Refining a nanobody against a UDP-glycosyltransferase 83A1-like protein

The target is a UDP-glycosyltransferase 83A1-like protein from Poales, possibly a single domain of it: MAAPHVLALPFPAQGHVIPLMQLSHRLVEHGVEVTFVNTEANHALELDAMPADGAGRPPLDGIHLVGVPDGLADGDDRKDIGKLVDALPRHMPGCLEELVRRVEASGGTKISWLIADQGMGWAFEVANKLGIRAACF

The starting binder is a nanobody: EVQLVESGGGLVQAGGSLGLSCSASGLLFDFVIMGWYRQAPGKQREFVARITSSGRIKYADTVKGRFTISRDNAKNTVYLQMNSLKPEDTAVYYCSSIPFYGFAYWGQGTLVTVSS

Co-folded model of the target and the binder:
């Protein structure tokens, strides 16, 4: 039947994102579909660091990379963990709910699991509200 | 499968204008950052402009004030309006979505030639 579809939610700091992306690649290799959440602020930093010659390549089929706002202003220091921890649970839940509904409306496999970084514990309430299962990473 | 298809390229005289568009499919378009890059003959591909899903825009210094990026989420399309074109704007223009960590989606490109 339909393959499972996971929403992957890292804490949006450098040391937290790559391990969950590595897990996401292994999940896709086992037939799991993954929507992987980045923040728009991280994307801007990655643009500045990306080689201009197109070194980037598409992720494996089955990984869907998406970006949402983190709720901080452009000038806010994303290395200030306290500000980030405070802002994420106020602003990101609504964006994630919209994302889950948008994926469902697209006619693809519904998101049935959340895998969230331990620092994103607020997301378990979002999962419960949407009726999806959750695991801590 | 993600597909990005650019159109609108062509030959234009210096000082002229040209509008590019990029039709996207296979993306959750209203949750991705879209951008334009260009590659002149013999040069590396370079950043031109990007627009976030929330509408925040950044331009390369070389195009500020001349180029305008916009998006239409209902049509899954990103645009680049290019005004006051110069011969050094001659390049293949690529539509992109570059979400993070070395991953990127690229179109096949559309050629813009600016003659003096």
């Amino acid at each position: 039947m339909a393959a499972p579809h996971v929403l992957a939610l890292p804490f949006p700091a450098q040391g937290h994102v790559i391990p969950l992306m590595q897990l996401s690649h292994r999940l896709v290799e086992h037939g799991v579909e993954v929507t992987f959440v980045n923040t728009e602020a991280n994307h801007a930093l990655e643009l500045d660091a990306m080689p201009a010659d197109g070194a980037g390549r598409p992720p494996l089929d089955g990984i869907h990379l998406v970006g949402v706002p983190d709720g901080l202003a452009d000038g806010d220091d994303r290395k200030d963990i306290g500000k980030l921890v405070d802002a994420l649970p106020r602003h990101m839940p609504g964006c994630l709910e919209e994302l889950v509904r948008r994926v469902e409306a697209s006619g693809g496999t519904k998101i049935s699991w959340l895998i969230a970084d331990q620092g994103m514990g607020w997301a378990f309430e979002v999962a419960n509200k949407l009726g999806i299962r959750a695991a801590c990473f | 499968e993600v597909q990005l298809v650019e159109s609108g390229g062509g030959l234009v005289q210096a000082g002229g204008s040209l509008g590019l568009s990029c039709s996207a499919s296979g993306l959750l378009f209203d949750f991705v950052i879209m951008g334009w890059y260009r590659q002149a003959p013999g040069k590396q591909r370079e950043f031109v402009a990007r627009i976030t899903s929330s509408g925040r825009i950044k331009y390369a210094d070389t195009v500020k004030g001349r180029f305008t990026i916009s998006r239409d989420n209902a049509k899954n399309t990103v645009y680049l309006q290019m005004n006051s074109l110069k011969p050094e704007d001659t390049a293949v223009y690529y539509c992109s979505s570059i979400p993070f960590y070395g991953f990127a989606y690229w179109g096949q490109g559309t050629l813009v030639t600016v003659s003096s």

Numbering is sequential along each chain and follows no antibody scheme. The binder's CDR1 loop lies against target V66, V68 and the helix bearing R102, while CDR2 faces the acidic target residues E40, D48 and D74. CDR3 spreads across target M21, F36, H43, L65 and the loop around P59. Structures and outcomes alike come from computer prediction, with no assay behind them. Each round alters the parent sequence, meaning the best design so far.

1. Problem: Does F to Y at position 31, in CDR1, leave predicted binding intact? Solution: Yes, and it improves it. Tyrosine keeps phenylalanine's packing against target V66, V68, L99 and R102 and its backbone hydrogen bond to G67, but leaves E98. The hydroxyl finds no evident partner, so the local contacts do not explain the gain. The replacement is carried forward.

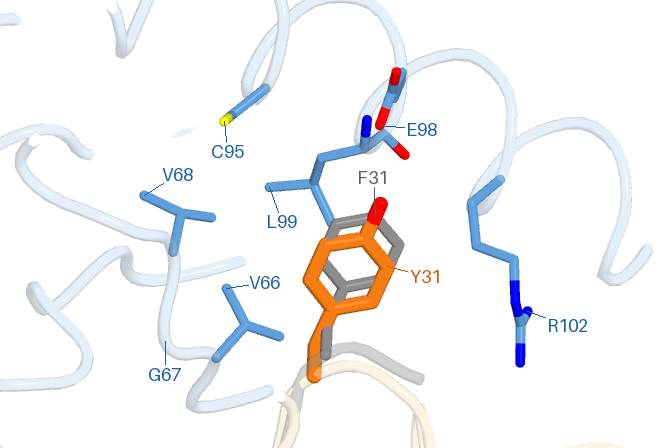
F to Y at position 31, with the old side chain gray, the new one orange and target residues, including V66, V68 and R102, blue. The close-ups each come from a single predicted structure, whose polar contacts are dashed; the description keeps to bonds found in a majority of the models.

2. Problem: How should F to Y at position 103, in CDR3, be categorised: affinity-enhancing, affinity-reducing or affinity-neutral? Solution: Affinity-neutral, by prediction. Tyrosine hydrogen-bonds to target H25 and stays against P59 and L65, but loses M21 and P58. The new bond may simply offset the lost packing. The parent sequence stands.

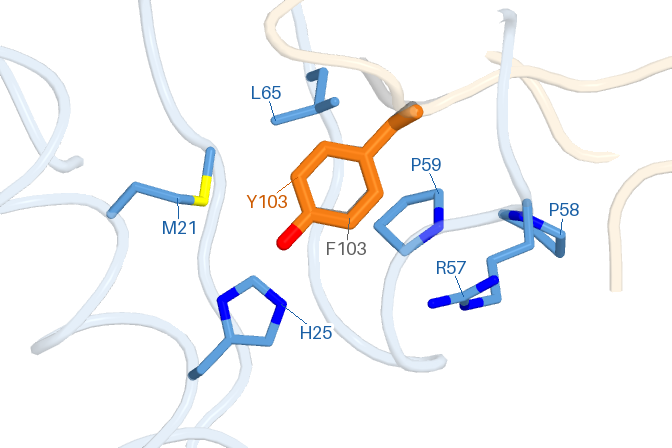
F to Y at position 103, with target M21, H25, P59 and L65.

3. Problem: Would a variant with Y to F at position 31, I to F at position 33 and P to L at position 99 outcompete the parent sequence for the target? Solution: Yes, it is predicted to. In CDR1, binder F31 regains target E98, and F33 reaches beyond target H43 and A44 to E40 and L47. In CDR3, binder L99 trades target H43 for P59 while keeping L65. Broader nonpolar coverage may be the reason, though no single replacement can take the credit. All three are kept, undoing round 1.

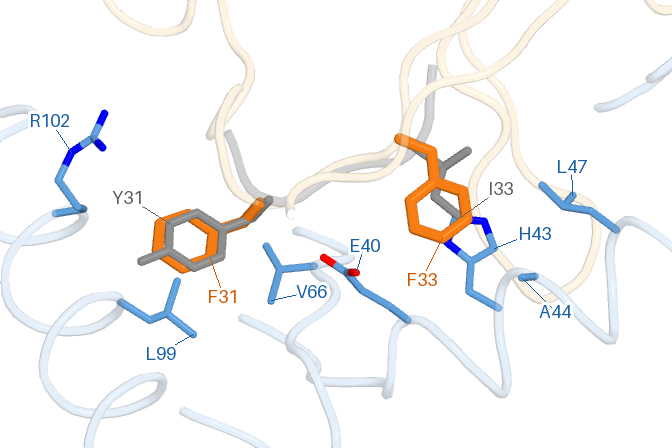
Y to F at position 31 and I to F at position 33, with target E40, H43, L47, V66 and R102.

4. Problem: Is F to N at position 31, together with F to N at position 100 in CDR3, expected to enhance or reduce affinity? Solution: It is expected to reduce it greatly. Binder N31 adds hydrogen bonds to target G67 and R102, but its packing shrinks to V66 alone. Binder N100 loses target F36, L65 and V66. Small amides apparently cannot stand in for both rings on these largely nonpolar patches, and the pair is dropped.

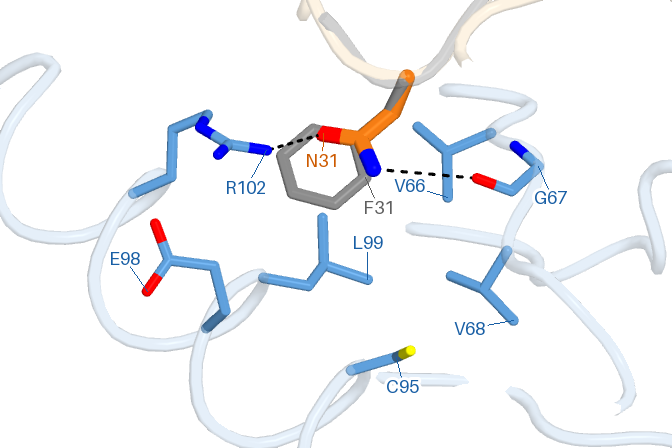
F to N at position 31, with target V66, G67 and R102.

5. Problem: Is F to Y at position 100 worth synthesizing if the goal is tighter binding? Solution: Probably not, as modelled binding looks unchanged. Tyrosine hydrogen-bonds to the backbone of target F36 and V66, where phenylalanine packs against those residues. This seems an even exchange, and binder F100 stays.

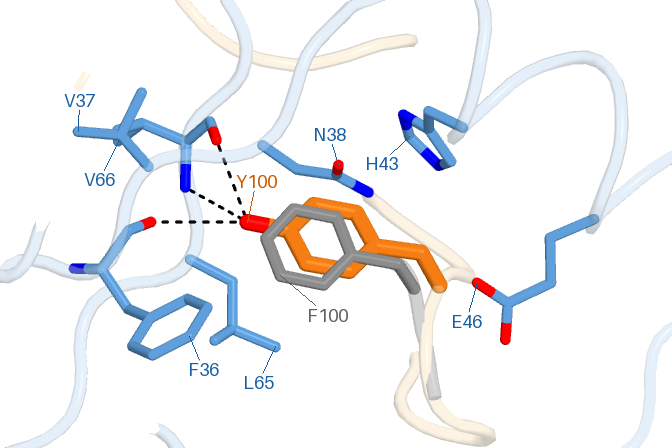
F to Y at position 100, with target F36, N38, H43 and V66.

6. Problem: Could L to P at position 99, F to L at position 100 and Y to G at position 101 boost the binder's hold on the target? Solution: No, predicted binding falls sharply. Binder P99 leaves target P59 and L65 and only grazes H43. Binder L100 retains just target F36 and H43, and G101 has no side chain to cover target V17 and M21. Removing so much bulk from CDR3 probably underfills the site, though the individual costs cannot be separated. None is kept.

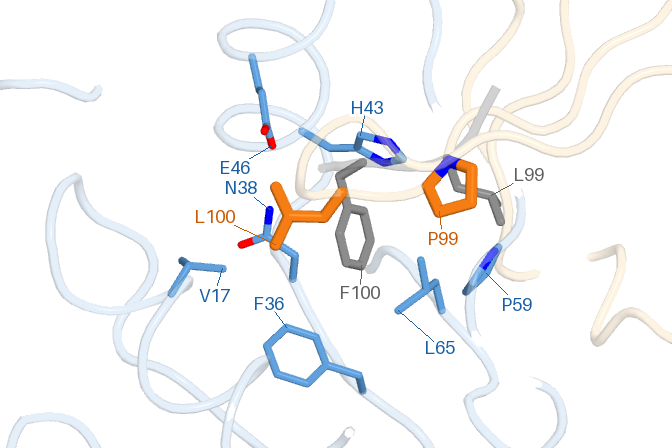
L to P at position 99 and F to L at position 100, with target F36, H43, P59 and L65.

7. Problem: Do D to Y at position 30, in CDR1, and L to N at position 99 leave binding intact? Solution: No, they are predicted to impair it. Binder Y30 replaces a salt bridge to target R102 with a hydrogen bond and packing, while binder N99 keeps target L65 but loses P59. The missing charge pair, the reduced nonpolar contact or both could be responsible. The parent sequence is unchanged.

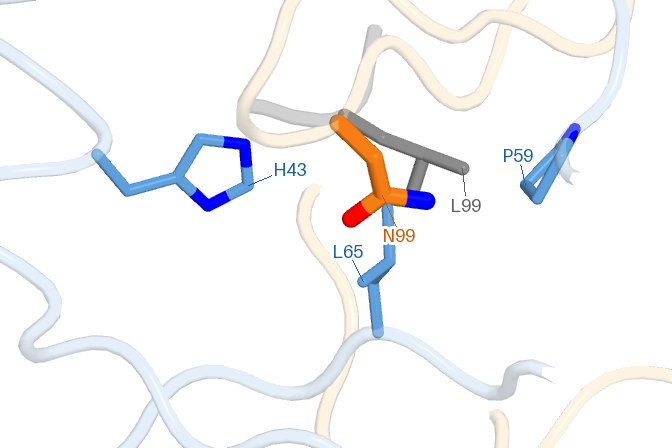
L to N at position 99, with target H43, P59 and L65.

8. Problem: Which category fits S to L at position 53, in CDR2, with A to S at position 104, in CDR3: enhancing, reducing or neutral? Solution: Affinity-enhancing, as computed. Leucine gives up a hydrogen bond to target E40 but lies against E40, G67, V68 and P69. Binder S104 keeps the backbone pairing with target R57 and adds a hydrogen bond to the backbone of G56. Either gain could matter, and both replacements enter the parent sequence.

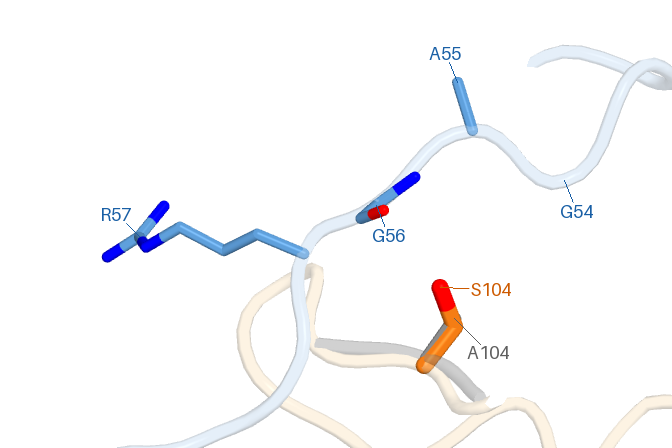
A to S at position 104, with target G54, A55, G56 and R57.

9. Problem: Would F to N at position 100, on its own, outcompete the parent sequence? Solution: No, it is predicted to lose. Asparagine hydrogen-bonds to target N38 and E46 but no longer reaches F36 or L65. Since tyrosine is tolerated here in round 5, the likely trouble is the missing ring more than the added polarity. Binder F100 remains.

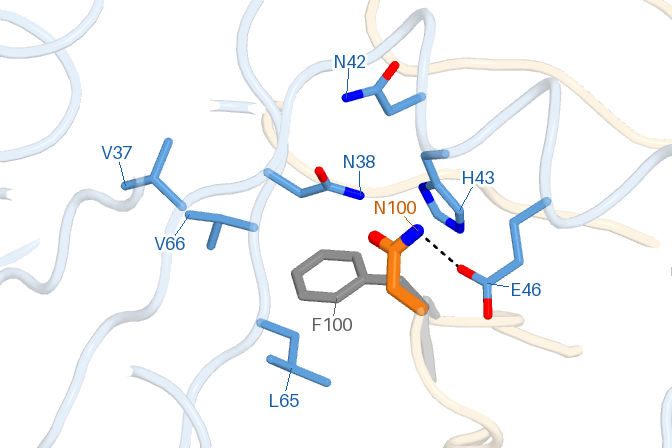
F to N at position 100, with target N38, H43, E46 and L65.

10. Problem: Is L to R at position 28, in CDR1, expected to be affinity-enhancing or affinity-reducing? Solution: Expected to be strongly reducing. Both side chains touch target V66 and V103, but arginine brings a charge to that nonpolar patch, near the like-charged target R102, which may be costly. Contacts elsewhere also lapse, including the bond from binder S104 to target G56. Leucine is retained.

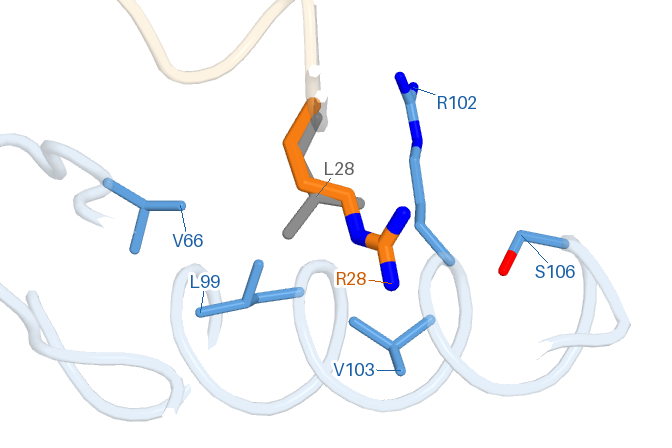
L to R at position 28, with target V66, R102 and V103.

11. Problem: Is F to Y at position 31 worth making in the current parent sequence for tighter binding? Solution: Probably not, since predicted binding stays level. Tyrosine exchanges target E98 for V68, while binder L28 loses target V103 and binder L53 loses target V68. The benefit in round 1 apparently depends on the surrounding sequence. Binder F31 stays.

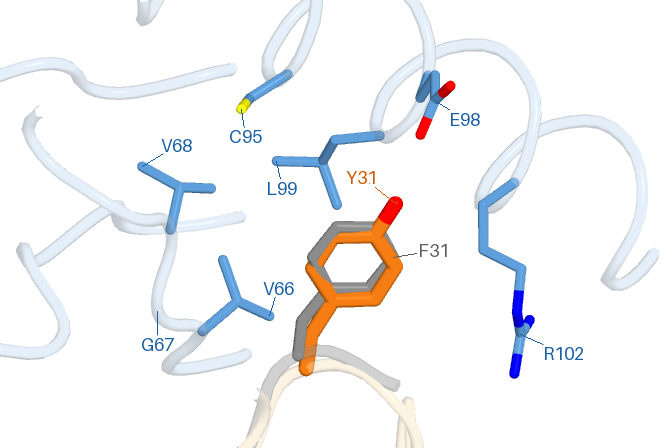
F to Y at position 31, with target V66, V68, E98 and R102.

12. Problem: Could D to Y at position 30, L to F at position 53 and Y to F at position 101 boost binding? Solution: No, modelled binding declines. The salt bridge to target R102 disappears again, and binder F101 lacks the hydroxyl that bonds to the backbone of target I18. Binder F53 touches the same residues as leucine, and binder G102 loses its backbone pairing with target R57. These polar losses may account for the result, and the set is discarded.

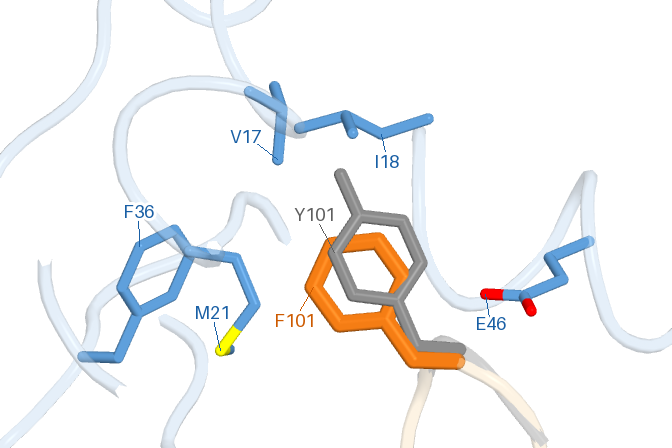
Y to F at position 101, with target V17, I18, M21 and E46.

13. Problem: Does F to Y at position 33 leave binding intact? Solution: No, it is predicted to impair it severely. Tyrosine gains a hydrogen bond to the backbone of target E40 but loses A44, and binder framework residue F47 loses its backbone bond to target A52. Perhaps the hydroxyl fits only by shifting the binder, although these modest changes hardly explain so large a drop. Phenylalanine is kept.

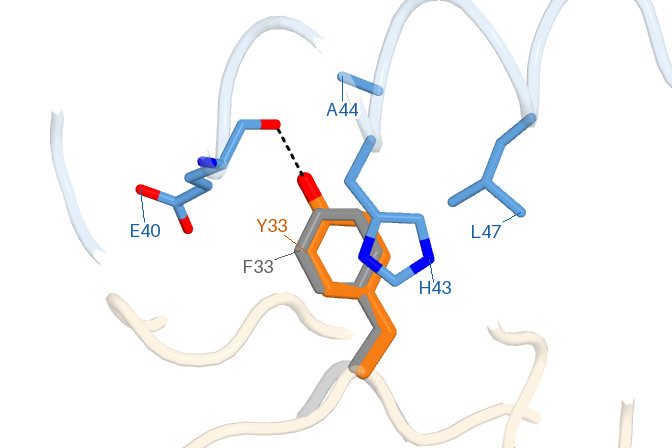
F to Y at position 33, with target E40, H43, A44 and L47.

14. Problem: Do D to Y at position 30, F to Y at position 33 and L to V at position 53 together count as enhancing, reducing or neutral? Solution: Strongly affinity-reducing, by prediction. Binder Y30 merely rests against target R102, binder Y33 again loses target A44, and the shorter binder V53 misses target G67, V68 and P69. Round 13 suggests that the replacement at 33 could suffice, so the cost of the others is unclear. None is adopted.

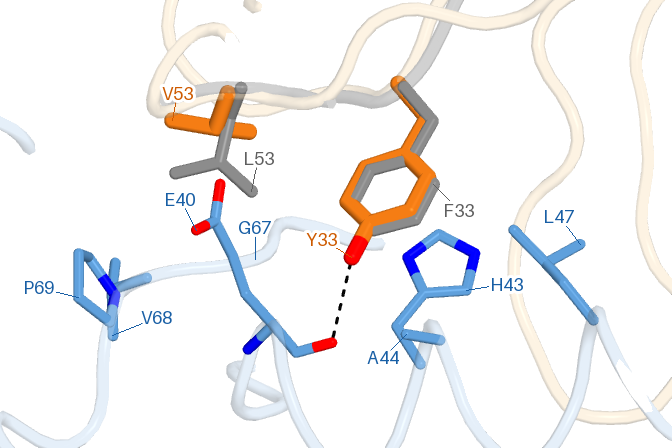
F to Y at position 33 and L to V at position 53, with target E40, A44, G67, V68 and P69.

15. Problem: Would T to S at position 52, in CDR2, with F to Y at position 103 outcompete the parent sequence? Solution: Yes, the prediction suggests it would. Serine preserves threonine's hydrogen bond and packing with target E40. Binder Y103 bonds to target H25, this time keeping all of phenylalanine's packing, on target R57, P58, P59 and L65. That may explain the contrast with round 2, but neither replacement is tested alone in this background. Both are carried forward.

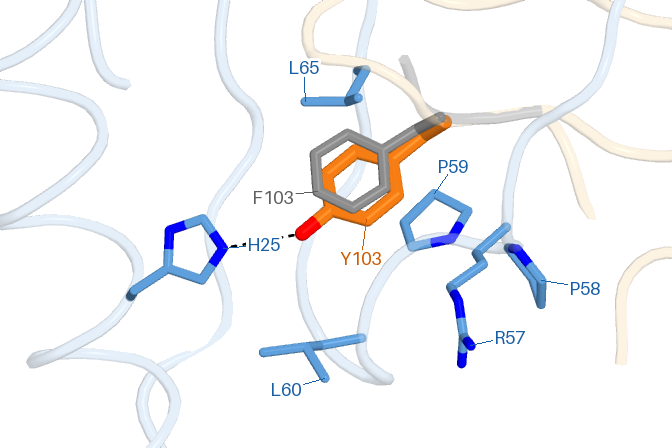
F to Y at position 103, with target H25, R57, P58, P59 and L65.

16. Problem: Is L to Y at position 53 expected to raise or lower affinity? Solution: It is expected to lower it substantially. Tyrosine keeps target E40 and G67 but loses V68, and makes no hydrogen bond in return. Its long, polar-tipped ring may fit this spot poorly, though the contacts explain the size of the loss only in part. Binder L53 remains.

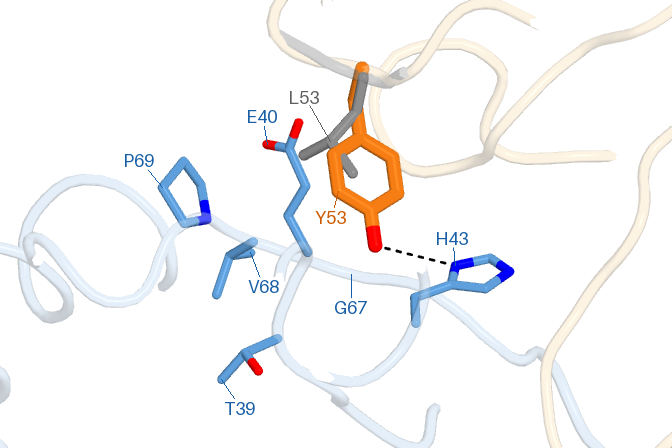
L to Y at position 53, with target E40, G67, V68 and P69.

17. Problem: Is F to L at position 31 worth synthesizing for tighter binding? Solution: No, it is predicted to bind worse. Leucine holds target V66 and the backbone bond to G67, but loses target E98, L99 and R102. An aromatic ring seems necessary to span from the strand to the helix. The parent sequence stands.

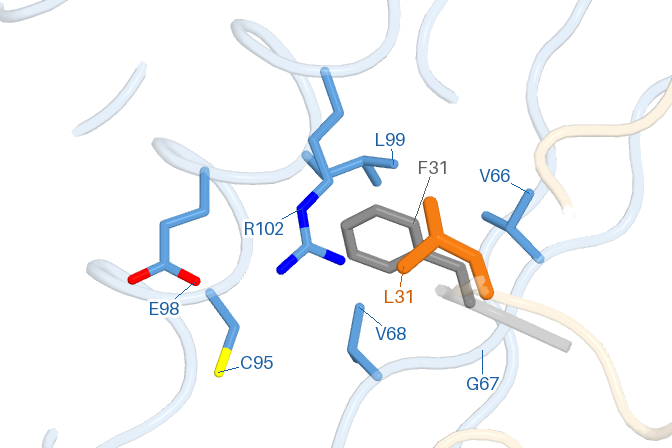
F to L at position 31, with target V66, E98, L99 and R102.

The best design overall comes from round 15: EVQLVESGGGLVQAGGSLGLSCSASGLLFDFVFMGWYRQAPGKQREFVARISLSGRIKYADTVKGRFTISRDNAKNTVYLQMNSLKPEDTAVYYCSSILFYGYSYWGQGTLVTVSS

It carries I to F at position 33, T to S at position 52, S to L at position 53, P to L at position 99, F to Y at position 103 and A to S at position 104. It is predicted to bind far better than the starting nanobody, and its interface is modelled with confidence.

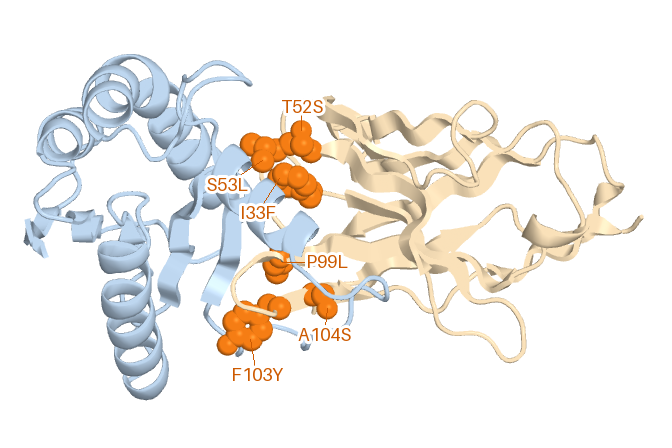
The final complex, with the target pale blue, the binder pale orange and side chains that differ from the start as orange spheres.

For this target, the predictions favor well-fitted nonpolar side chains at the main contact points. In CDR1, they favor leucine at 28 against target V66 and V103, phenylalanine or tyrosine at 31 between target V66 and R102, and phenylalanine at 33 over target H43, A44 and L47. In CDR2, leucine at 53 suits target G67 and V68. In CDR3, position 100 does best with an aromatic ring near target F36 and L65.

With less certainty, because the support comes from combined replacements, they also favor binder D30 opposite target R102, L99 and Y101 for CDR3 packing, and hydroxyls at binder positions 52, 103 and 104 facing target E40, H25 and G56 respectively. They disfavor arginine at 28, tyrosine at 33 or 53, and smaller side chains in place of the rings at 31 and 100, where new hydrogen bonds do not appear to repay the loss of a ring.